# Fitting an antibody to a NarL family response regulator

A surface that mixes charged, hydroxyl-bearing and hydrophobic side chains poses an awkward chemical problem. Covering its nonpolar parts is favorable, but doing so also strips water from the polar groups beside them, which then need new partners. An antibody Fv faced such a site, spread over helices and loops, on a probable NarL family two-component response regulator from bacteria.

Target sequence: MNNNMEIENNYDLTDREIEVLKLIVAGQSNKAIGKKLFITHHTVKAHLTQIYKKLGVENRTSAAIKAKDDGIIPHQDSKQP

Starting design: VH: QVQLQESGPGLVKPSETLSLTCTVSGFSVSDYAKHWVRQAPGKGLEWLGVIYTLGNISYNTPFTSRLTISVDTSKNQFSLKLSSVTAADTAVYYCARVRDDYFDHWGQGTLVTVSS VL: EIVLTQSPDFQSVTPKEKVTITCRASQSVLELLHWYQQKPDQSPKLLIKHTSTLDSGIPSRFSGSGSGTDFTLTINSLEAEDAATYYCQQLKSSPYTFGQGTKLEIK

Here is the predicted structure of the unmutated complex.
């Protein structure tokens, strides 16, 4: 077994979906995510819809928990404001 | 006033490294997803790779072993290096910016010829 | 990889005619399908973003439609300045891809 740290994308998340999910785990609002990634609020929601579908969750709280629990996004990166 | 401009040698020898720089103005190079795209003479557009706002990088599959994209925030530039070039790498190279998941600004393009 | 297939590859058209260009994706690109115009020796220029939204300054004779895998660019009443190559492009997932292009010429 490989002992290197892994970021697992077993859910076939796109590059943009991973960026959005990182910011969800960091506690950012949809507005803040859109501002940081230079995408509109509508586009953030479109990515979130796909993230929820791929992760099998129904809301952002469950998405954040699953991202951390499954090792998609490392726990330490979500901590600070 | 948003501008991107490619620069670098127009002629590169086979097996050497193609090196280009995109100088941006009207925005910080730390912002937006930033892409490289090329177009061989008489051919269509080919996406090469991206560096995102959060610093992650993705390359098109055929280029993963030869391509490096990097950012120099002090110069407001991002760069492309393509190693081990052949005549098949002769193309016009574009840098481009993505806003809201579309290319909103392109550089003027620079022709790079790979020839002995 | 998401393959975008345009049709036709080439069309010679008379001014004021309606032109339809199609783009078929090998899998859903949602609404993240965009259209670019490229004239000889120029960079691509954005025409239509997010399937159907005209970019600022683009004439209203251009329109886009479709969803998922099937998309259409329409030019109502073609003008001579519309002679160019047109590309569809997806930014849904990497590797990001372009259609092979559709070249329009004026008769």
């Amino acid at each position: 077994m490989n002992n290197n740290m892994e970021i697992e994308n077993n859910y076939d998340l796109t590059d943009r979906e991973i960026e959005v999910l990182k910011l969800i785990v960091a506690g950012q609002s949809n507005k803040a995510i859109g501002k940081k990634l230079f995408i509109t609020h509508h586009t953030v929601k479109a990515h979130l819809t796909q993230i929820y579908k791929k992760l099998g969750v129904e809301n952002r709280t469950s998405a954040a928990i699953k991202a951390k629990d499954d090792g998609i996004i490392p726990h330490q990166d979500s901590k600070q404001p | 006033q948003v501008q991107l401009q490619e620069s670098g040698p127009g002629l590169v020898k086979p097996s050497e490294t193609l090196s280009l720089t995109c100088t941006v103005s009207g925005f910080s190079v730390s912002d937006y997803a930033k892409h490289w795209v090329r177009q061989a003479p008489g051919k269509g557009l080919e996406w090469l790779g991206v560096i995102y706002t959060l610093g992650n990088i993705s390359y098109n599959t055929p280029f993963t072993s030869r391509l490096t994209i990097s950012v120099d925030t002090s110069k407001n530039q991002f760069s492309l290096k393509l190693s081990s070039v052949t005549a098949a790498d002769t193309a016009v190279y574009y840098c481009a910016r993505v806003r809201d998941d579309y290319f909103d600004h392109w550089g003027q393009g620079t022709l790079v010829t790979v020839s002995s | 990889e998401i393959v975008l297939t345009q049709s036709p590859d080439f069309q010679s058209v008379t001014p004021k005619e309606k032109v339809t260009i199609t783009c078929r994706a090998s899998q859903s690109v949602l609404e993240l399908l965009h259209w670019y115009q490229q004239k000889p020796d120029q960079s691509p220029k954005l025409l239509i973003k997010h399937t159907s939204t005209l970019d600022s300054g683009i004439p209203s004779r251009f329109s886009g439609s479709g969803s998922g895998t099937d998309f259409t660019l329409t030019i109502n009443s073609l003008e001579a300045e519309d002679a160019a190559t047109y590309y569809c492009q997806q930014l849904k997932s990497s590797p990001y891809t372009f259609g092979q292009g559709t070249k329009l010429e004026i008769k």

All structures were computed, and every statement about binding is a prediction from a modelled interface rather than a measurement. The prefixes H: and L: mark the antibody's heavy and light chains, and residues without a prefix belong to the target. Numbering is sequential along each chain.

In the starting model, CDR-H2 lay against target helix residues including D15, E19 and L37. CDR-H3 followed the loop from F38 to T40, CDR-H1 rested on F38, and the light chain touched T14, D15, H42 and Q50. Each mutant was made from the best design so far and compared with it.

## CDR-H3 and the loop around F38

With H:D100Y, the antibody was predicted to bind the target far worse. The original aspartate in CDR-H3 formed a main-chain hydrogen bond with the backbone of F38, lay against I39 and T40, and hydrogen-bonded to T43 and to both the backbone and side chain of T40. The mutant could not be placed reliably on the target. A bulky ring probably could not fit where a short carboxylate had met these closely spaced partners, and aspartate stayed.

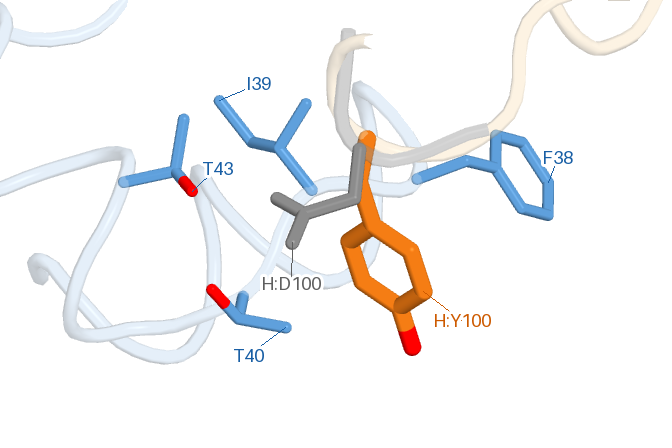
H:D100Y laid onto the earlier design's pose beside F38, I39, T40 and T43, with the old side chain gray, the new one orange and target residues blue. Here and below, any dashes link polar atoms that lie close in one sampled model; the text follows the consensus of the predictions, so the two can differ.

After H:R99Y, predicted binding was far tighter. Arginine at this CDR-H3 position had only grazed F38, whereas tyrosine packed against it, joining H:D31 and H:Y32. A broad aromatic face plausibly covered the phenylalanine better than a flexible, charged chain could. The mutation was carried forward.

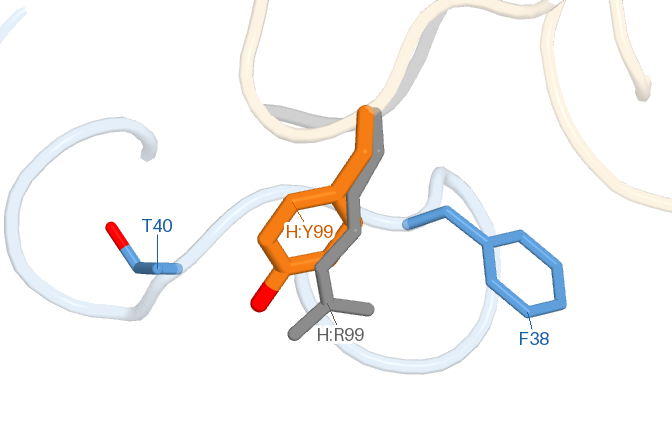
H:R99Y with target residues F38 and T40.

Mutant H:D31L+H:D100V behaved in the model as a severely compromised binder and was dropped. H:D31 in CDR-H1 had rested on F38, and H:D100 had held the hydrogen bonds around T40 and T43. No dependable structure emerged with the two nonpolar replacements. Valine's inability to form side-chain hydrogen bonds was a reasonable suspect, but neither mutation was tested alone.

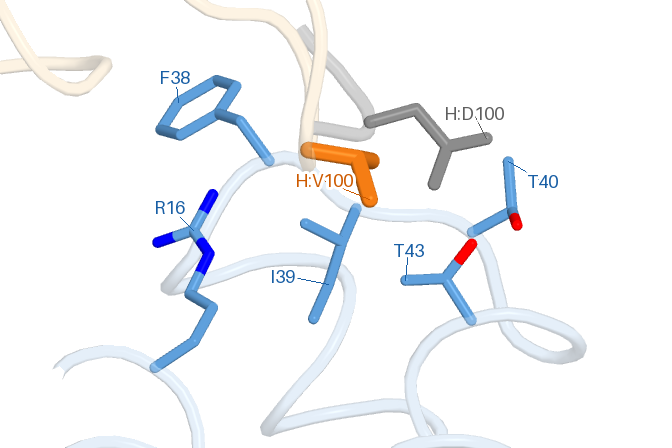
H:D100V superimposed on the earlier design's pose, with R16, F38, I39, T40 and T43.

## CDR-H2 against the helices

In the H:L54V mutant, predicted recognition of the target was much poorer. Leucine reached from CDR-H2 to E19, L23, K36 and L37, while the shorter valine touched only E19. A new hydrogen bond from H:T53 to the backbone of K36 did not make up the difference. The patch, built from two leucines and the carbon stems of charged residues, apparently needed the longer hydrophobic side chain, which was retained.

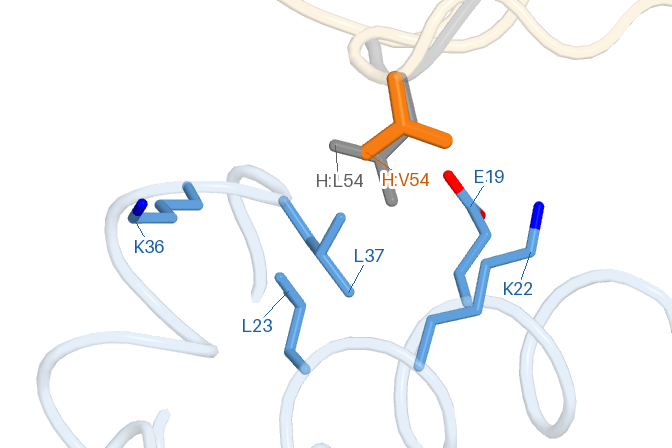
H:L54V with E19, K22, L23, K36 and L37.

With H:S58L, the antibody was expected to bind far worse. This CDR-H2 serine had hydrogen-bonded to D15, and leucine merely pressed against it. H:Y52 also lost both its hydrogen bond and its packing with D15. The mutation thus removed two polar partners from a carboxylate and set hydrocarbon beside it, probably a costly exchange. Serine was kept.

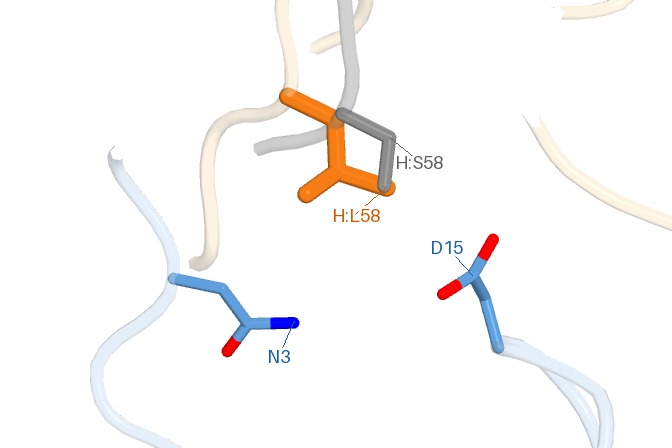
H:S58L with target residues N3 and D15.

## The CDR-H3 positions flanking H:D100

After H:D101N, the antibody was predicted to bind about as before. Aspartate had formed a salt bridge with R16 and a hydrogen bond with H47. Asparagine, similar in shape but neutral, hydrogen-bonded to both, and H:Y52 gained contact with R16. A formal charge therefore seemed dispensable as long as the polar contacts survived. With no clear gain, the best design so far kept aspartate.

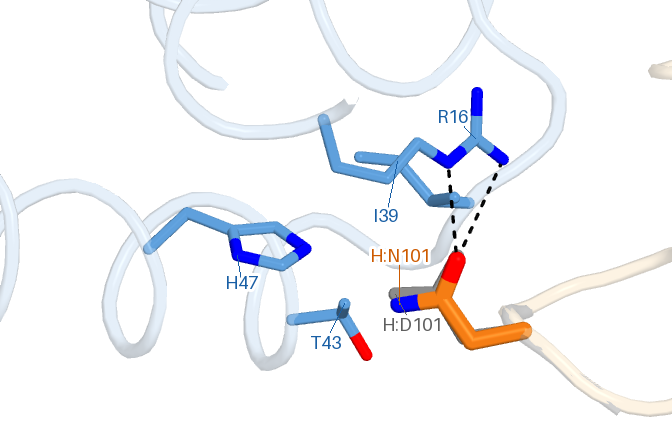
H:D101N with R16, I39, T43 and H47.

Mutant H:Y99V was modelled as a much weaker binder. Valine scarcely reached F38, against which tyrosine had packed. Arginine and valine differ greatly in polarity, yet both made little contact and both fared far worse than tyrosine. This suggested that actually covering F38 mattered more than simply being hydrophobic, and tyrosine remained.

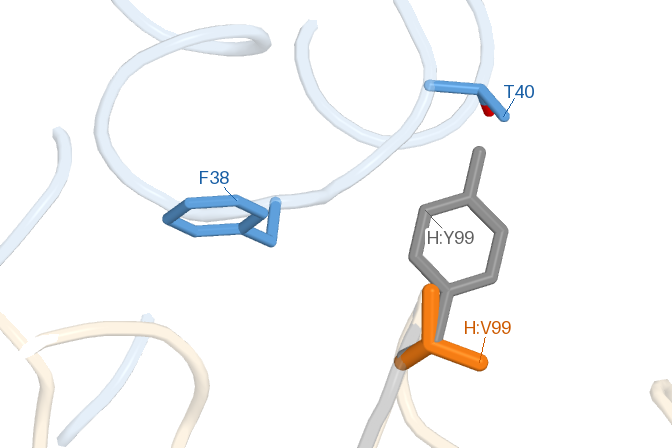
H:Y99V with target residues F38 and T40.

In the H:D101G mutant, computed recognition was far poorer. Glycine had no side chain to offer R16 or H47, and the model gave no trustworthy arrangement of the complex. Since asparagine had been tolerated, the likely cause was the loss of polar contacts, perhaps together with a more flexible CDR-H3, rather than the loss of charge alone. The mutation was discarded.

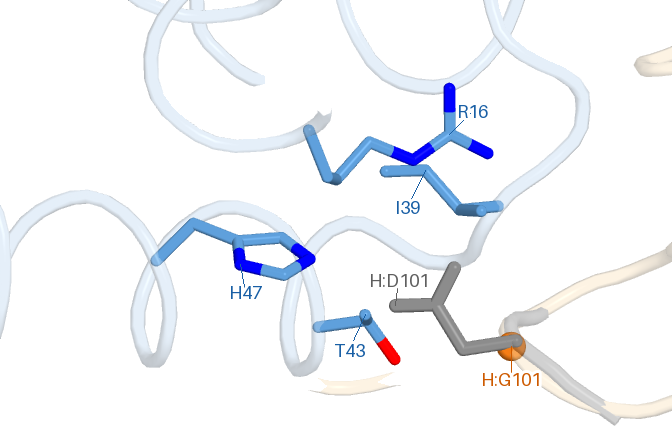
H:D101G with R16, I39, T43 and H47.

## CDR-H2 between L37 and D15

With H:T53V, the antibody was predicted to bind better. Threonine had only brushed E19, K36, L37 and F38, while valine settled against L37. The two side chains are nearly the same size, with a methyl group in valine replacing threonine's hydroxyl, so the gain plausibly came from giving the target leucine a nonpolar neighbor. H:T53V joined H:R99Y in the best design so far.

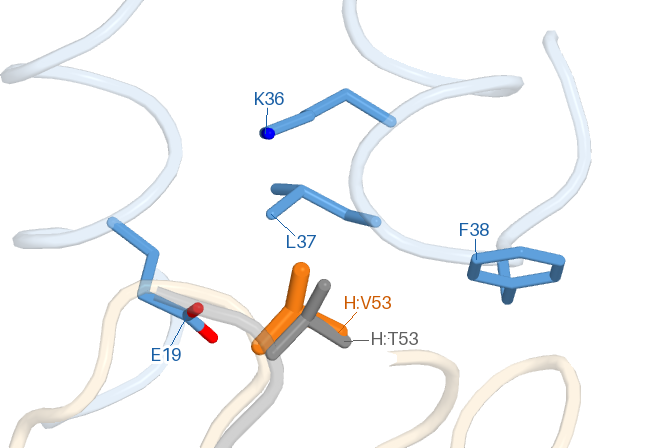
H:T53V with E19, K36, L37 and F38.

After H:Y52F, modelled binding was looser. Phenylalanine preserved the packing against D15 and E19 but lacked the hydroxyl to hydrogen-bond with D15. The bond from L:S94 in CDR-L3 to D15 disappeared as well. As with H:S58L, depriving this carboxylate of its partners appeared to carry a penalty, and tyrosine was retained.

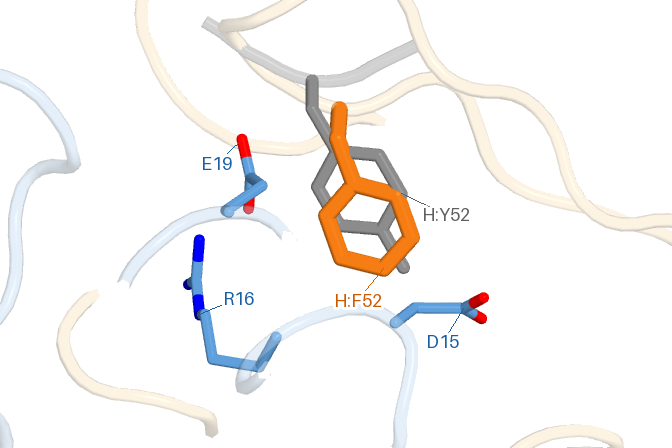
H:Y52F with D15, R16 and E19.

## The threonines facing CDR-H3

Mutant H:D100I behaved as a greatly impaired binder in the prediction and was set aside. Its position on the target was too uncertain to read contacts from. Isoleucine is branched and nonpolar, so it presumably could not replace aspartate's side-chain hydrogen bonds to T40 and T43, even with the hydrophobic I39 nearby.

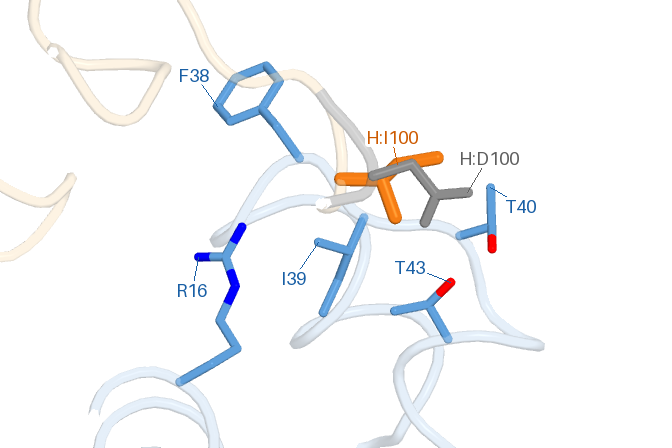
H:D100I laid onto the earlier design's pose, with R16, F38, I39, T40 and T43.

In the H:D100Q mutant, recognition was predicted to be far poorer. Again no reliable complex was obtained. Glutamine can form hydrogen bonds, but it is neutral and one carbon longer than aspartate. Polarity alone therefore seemed insufficient for the site around T40 and T43, and aspartate stayed.

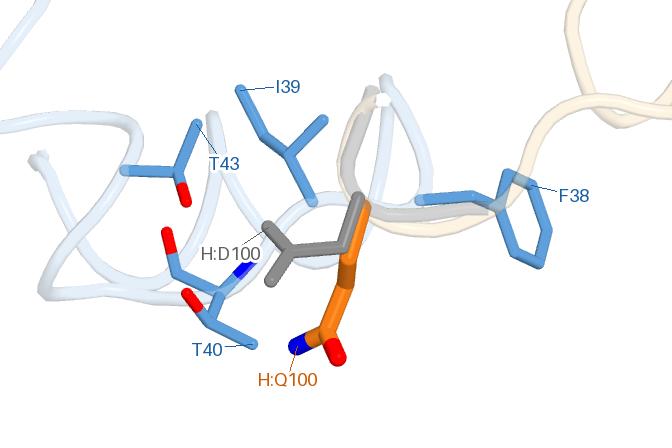
H:D100Q overlaid on the earlier design's pose, with F38, I39, T40 and T43.

## Light-chain loops and CDR-H2

With L:D55E, the antibody was expected to bind about equally well. Neither aspartate nor glutamate at this CDR-L2 position made a lasting contact with the target. A change that preserved charge away from the contact surface probably had little to act on, and it was not carried forward.

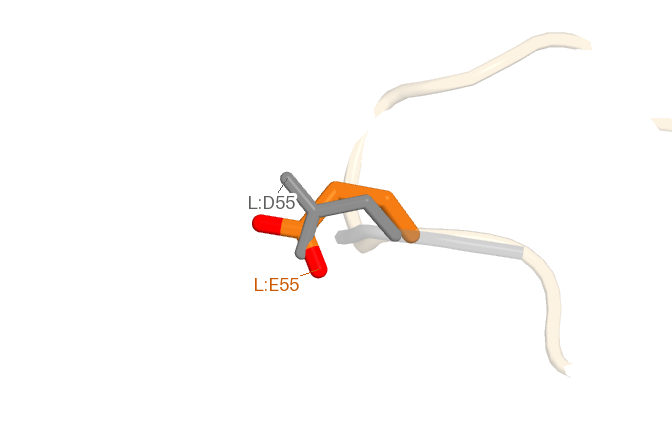
L:D55E, with no target residue close enough to be drawn.

After H:N56D+L:K92N, predicted binding was tighter. In CDR-H2, asparagine had only skimmed D15 and E19, whereas the new aspartate formed a salt bridge with K22. In CDR-L3, lysine and asparagine alike made only marginal contact with T14. The packing of H:V53 against L37 was lost. The new charge pair was the most visible explanation for the gain, although the two mutations were not separated and neither could be given sole credit. Both were carried forward.

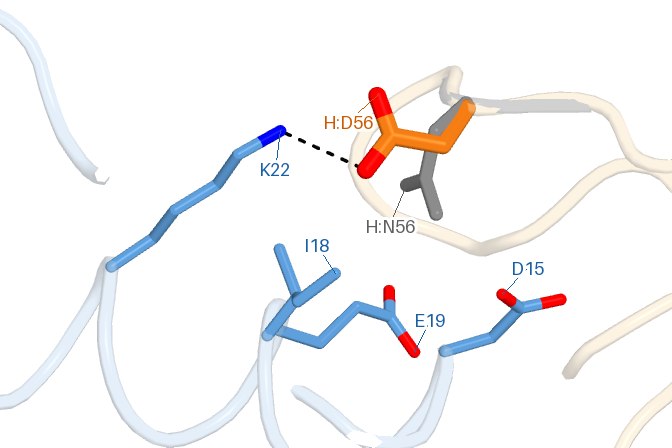
H:N56D with D15, I18, E19 and K22.

Mutant H:L54K+L:L30Y was computed to be a severely weakened binder and was not kept. In the best design so far, H:L54 packed against E19, K22, L23, K36 and L37 and made a backbone hydrogen bond to E19, while L:L30 in CDR-L1 lay against Q50. The mutant yielded no credible binding geometry. Lysine may have been ill suited to a hydrophobic patch bordered by two target lysines, but the larger ring near Q50 could also have contributed.

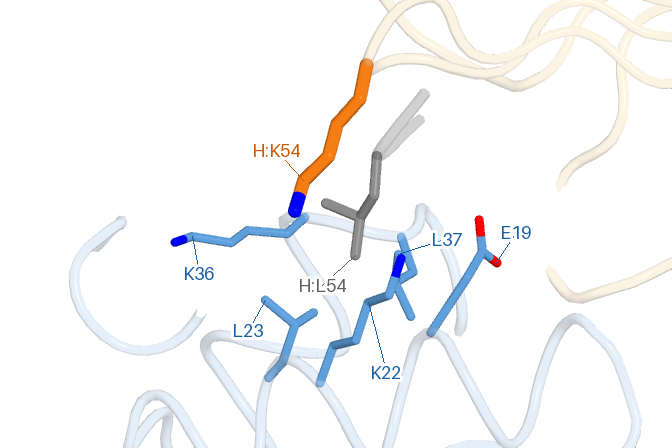
H:L54K with E19, K22, L23, K36 and L37.

## CDR-H3 at T40 and T43

In the H:D100E mutant, modelled recognition was far poorer. Glutamate made the same set of contacts with F38, I39, T40 and T43 as aspartate, so the contacts themselves did not explain the result. The antibody did, however, shift on the target. One reading was that accommodating an extra methylene group displaced the rest of the interface. Together with the other replacements here, this suggested that aspartate's short reach mattered as well as its chemistry, and it was retained.

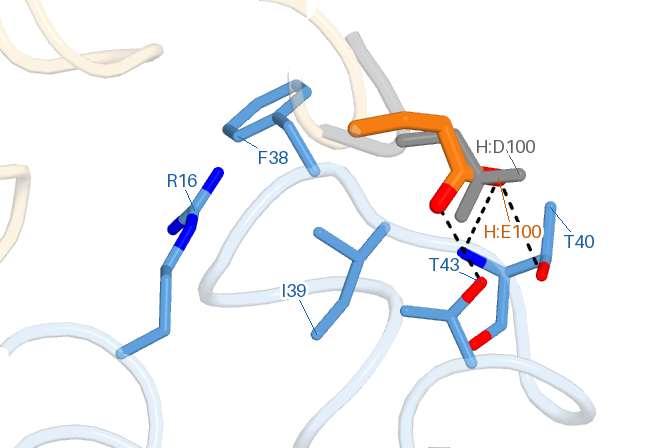
H:D100E with R16, F38, I39, T40 and T43.

## The whole interface

The best design overall carried H:T53V+H:N56D+H:R99Y+L:K92N. It was predicted to bind far better than the starting design, and its interface was modelled with confidence.

Final design: VH: QVQLQESGPGLVKPSETLSLTCTVSGFSVSDYAKHWVRQAPGKGLEWLGVIYVLGDISYNTPFTSRLTISVDTSKNQFSLKLSSVTAADTAVYYCARVYDDYFDHWGQGTLVTVSS VL: EIVLTQSPDFQSVTPKEKVTITCRASQSVLELLHWYQQKPDQSPKLLIKHTSTLDSGIPSRFSGSGSGTDFTLTINSLEAEDAATYYCQQLNSSPYTFGQGTKLEIK

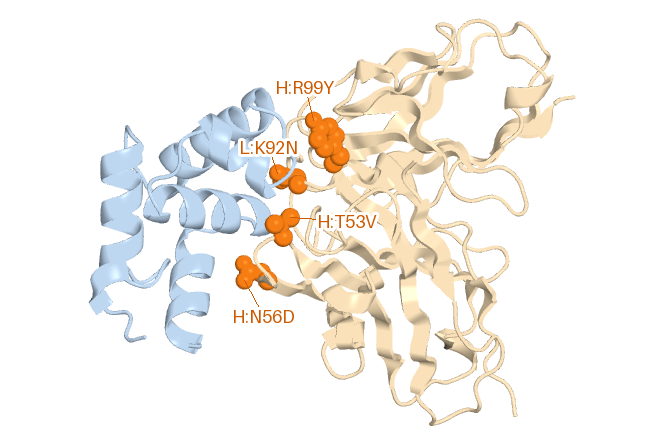
The whole final complex, with the target pale blue, the antibody pale orange and the side chains that differ from the start as orange spheres.

The predictions favored an interface carried mainly by CDR-H3 and CDR-H2. At the target loop, they favored aspartate at H:100, bonded to T40 and T43, and tyrosine at H:99, covering F38 alongside H:D31 and H:Y32. H:101 needed a polar side chain able to engage R16 and H47, and aspartate and asparagine served about equally.

Along the helices, the models preferred hydroxyl groups at H:Y52 and H:S58, which shared D15 with L:S94, and a leucine at H:54 to reach L23 and L37. Valine was preferred to threonine at H:53, although its packing on L37 did not persist. Aspartate at H:56, facing K22, was favored in combination with asparagine at L:92.

The changes to avoid, by these predictions, were larger or nonpolar side chains at H:100, even glutamate, along with a short valine at H:54 or H:99, glycine at H:101, and removal of the hydroxyls that bonded to D15.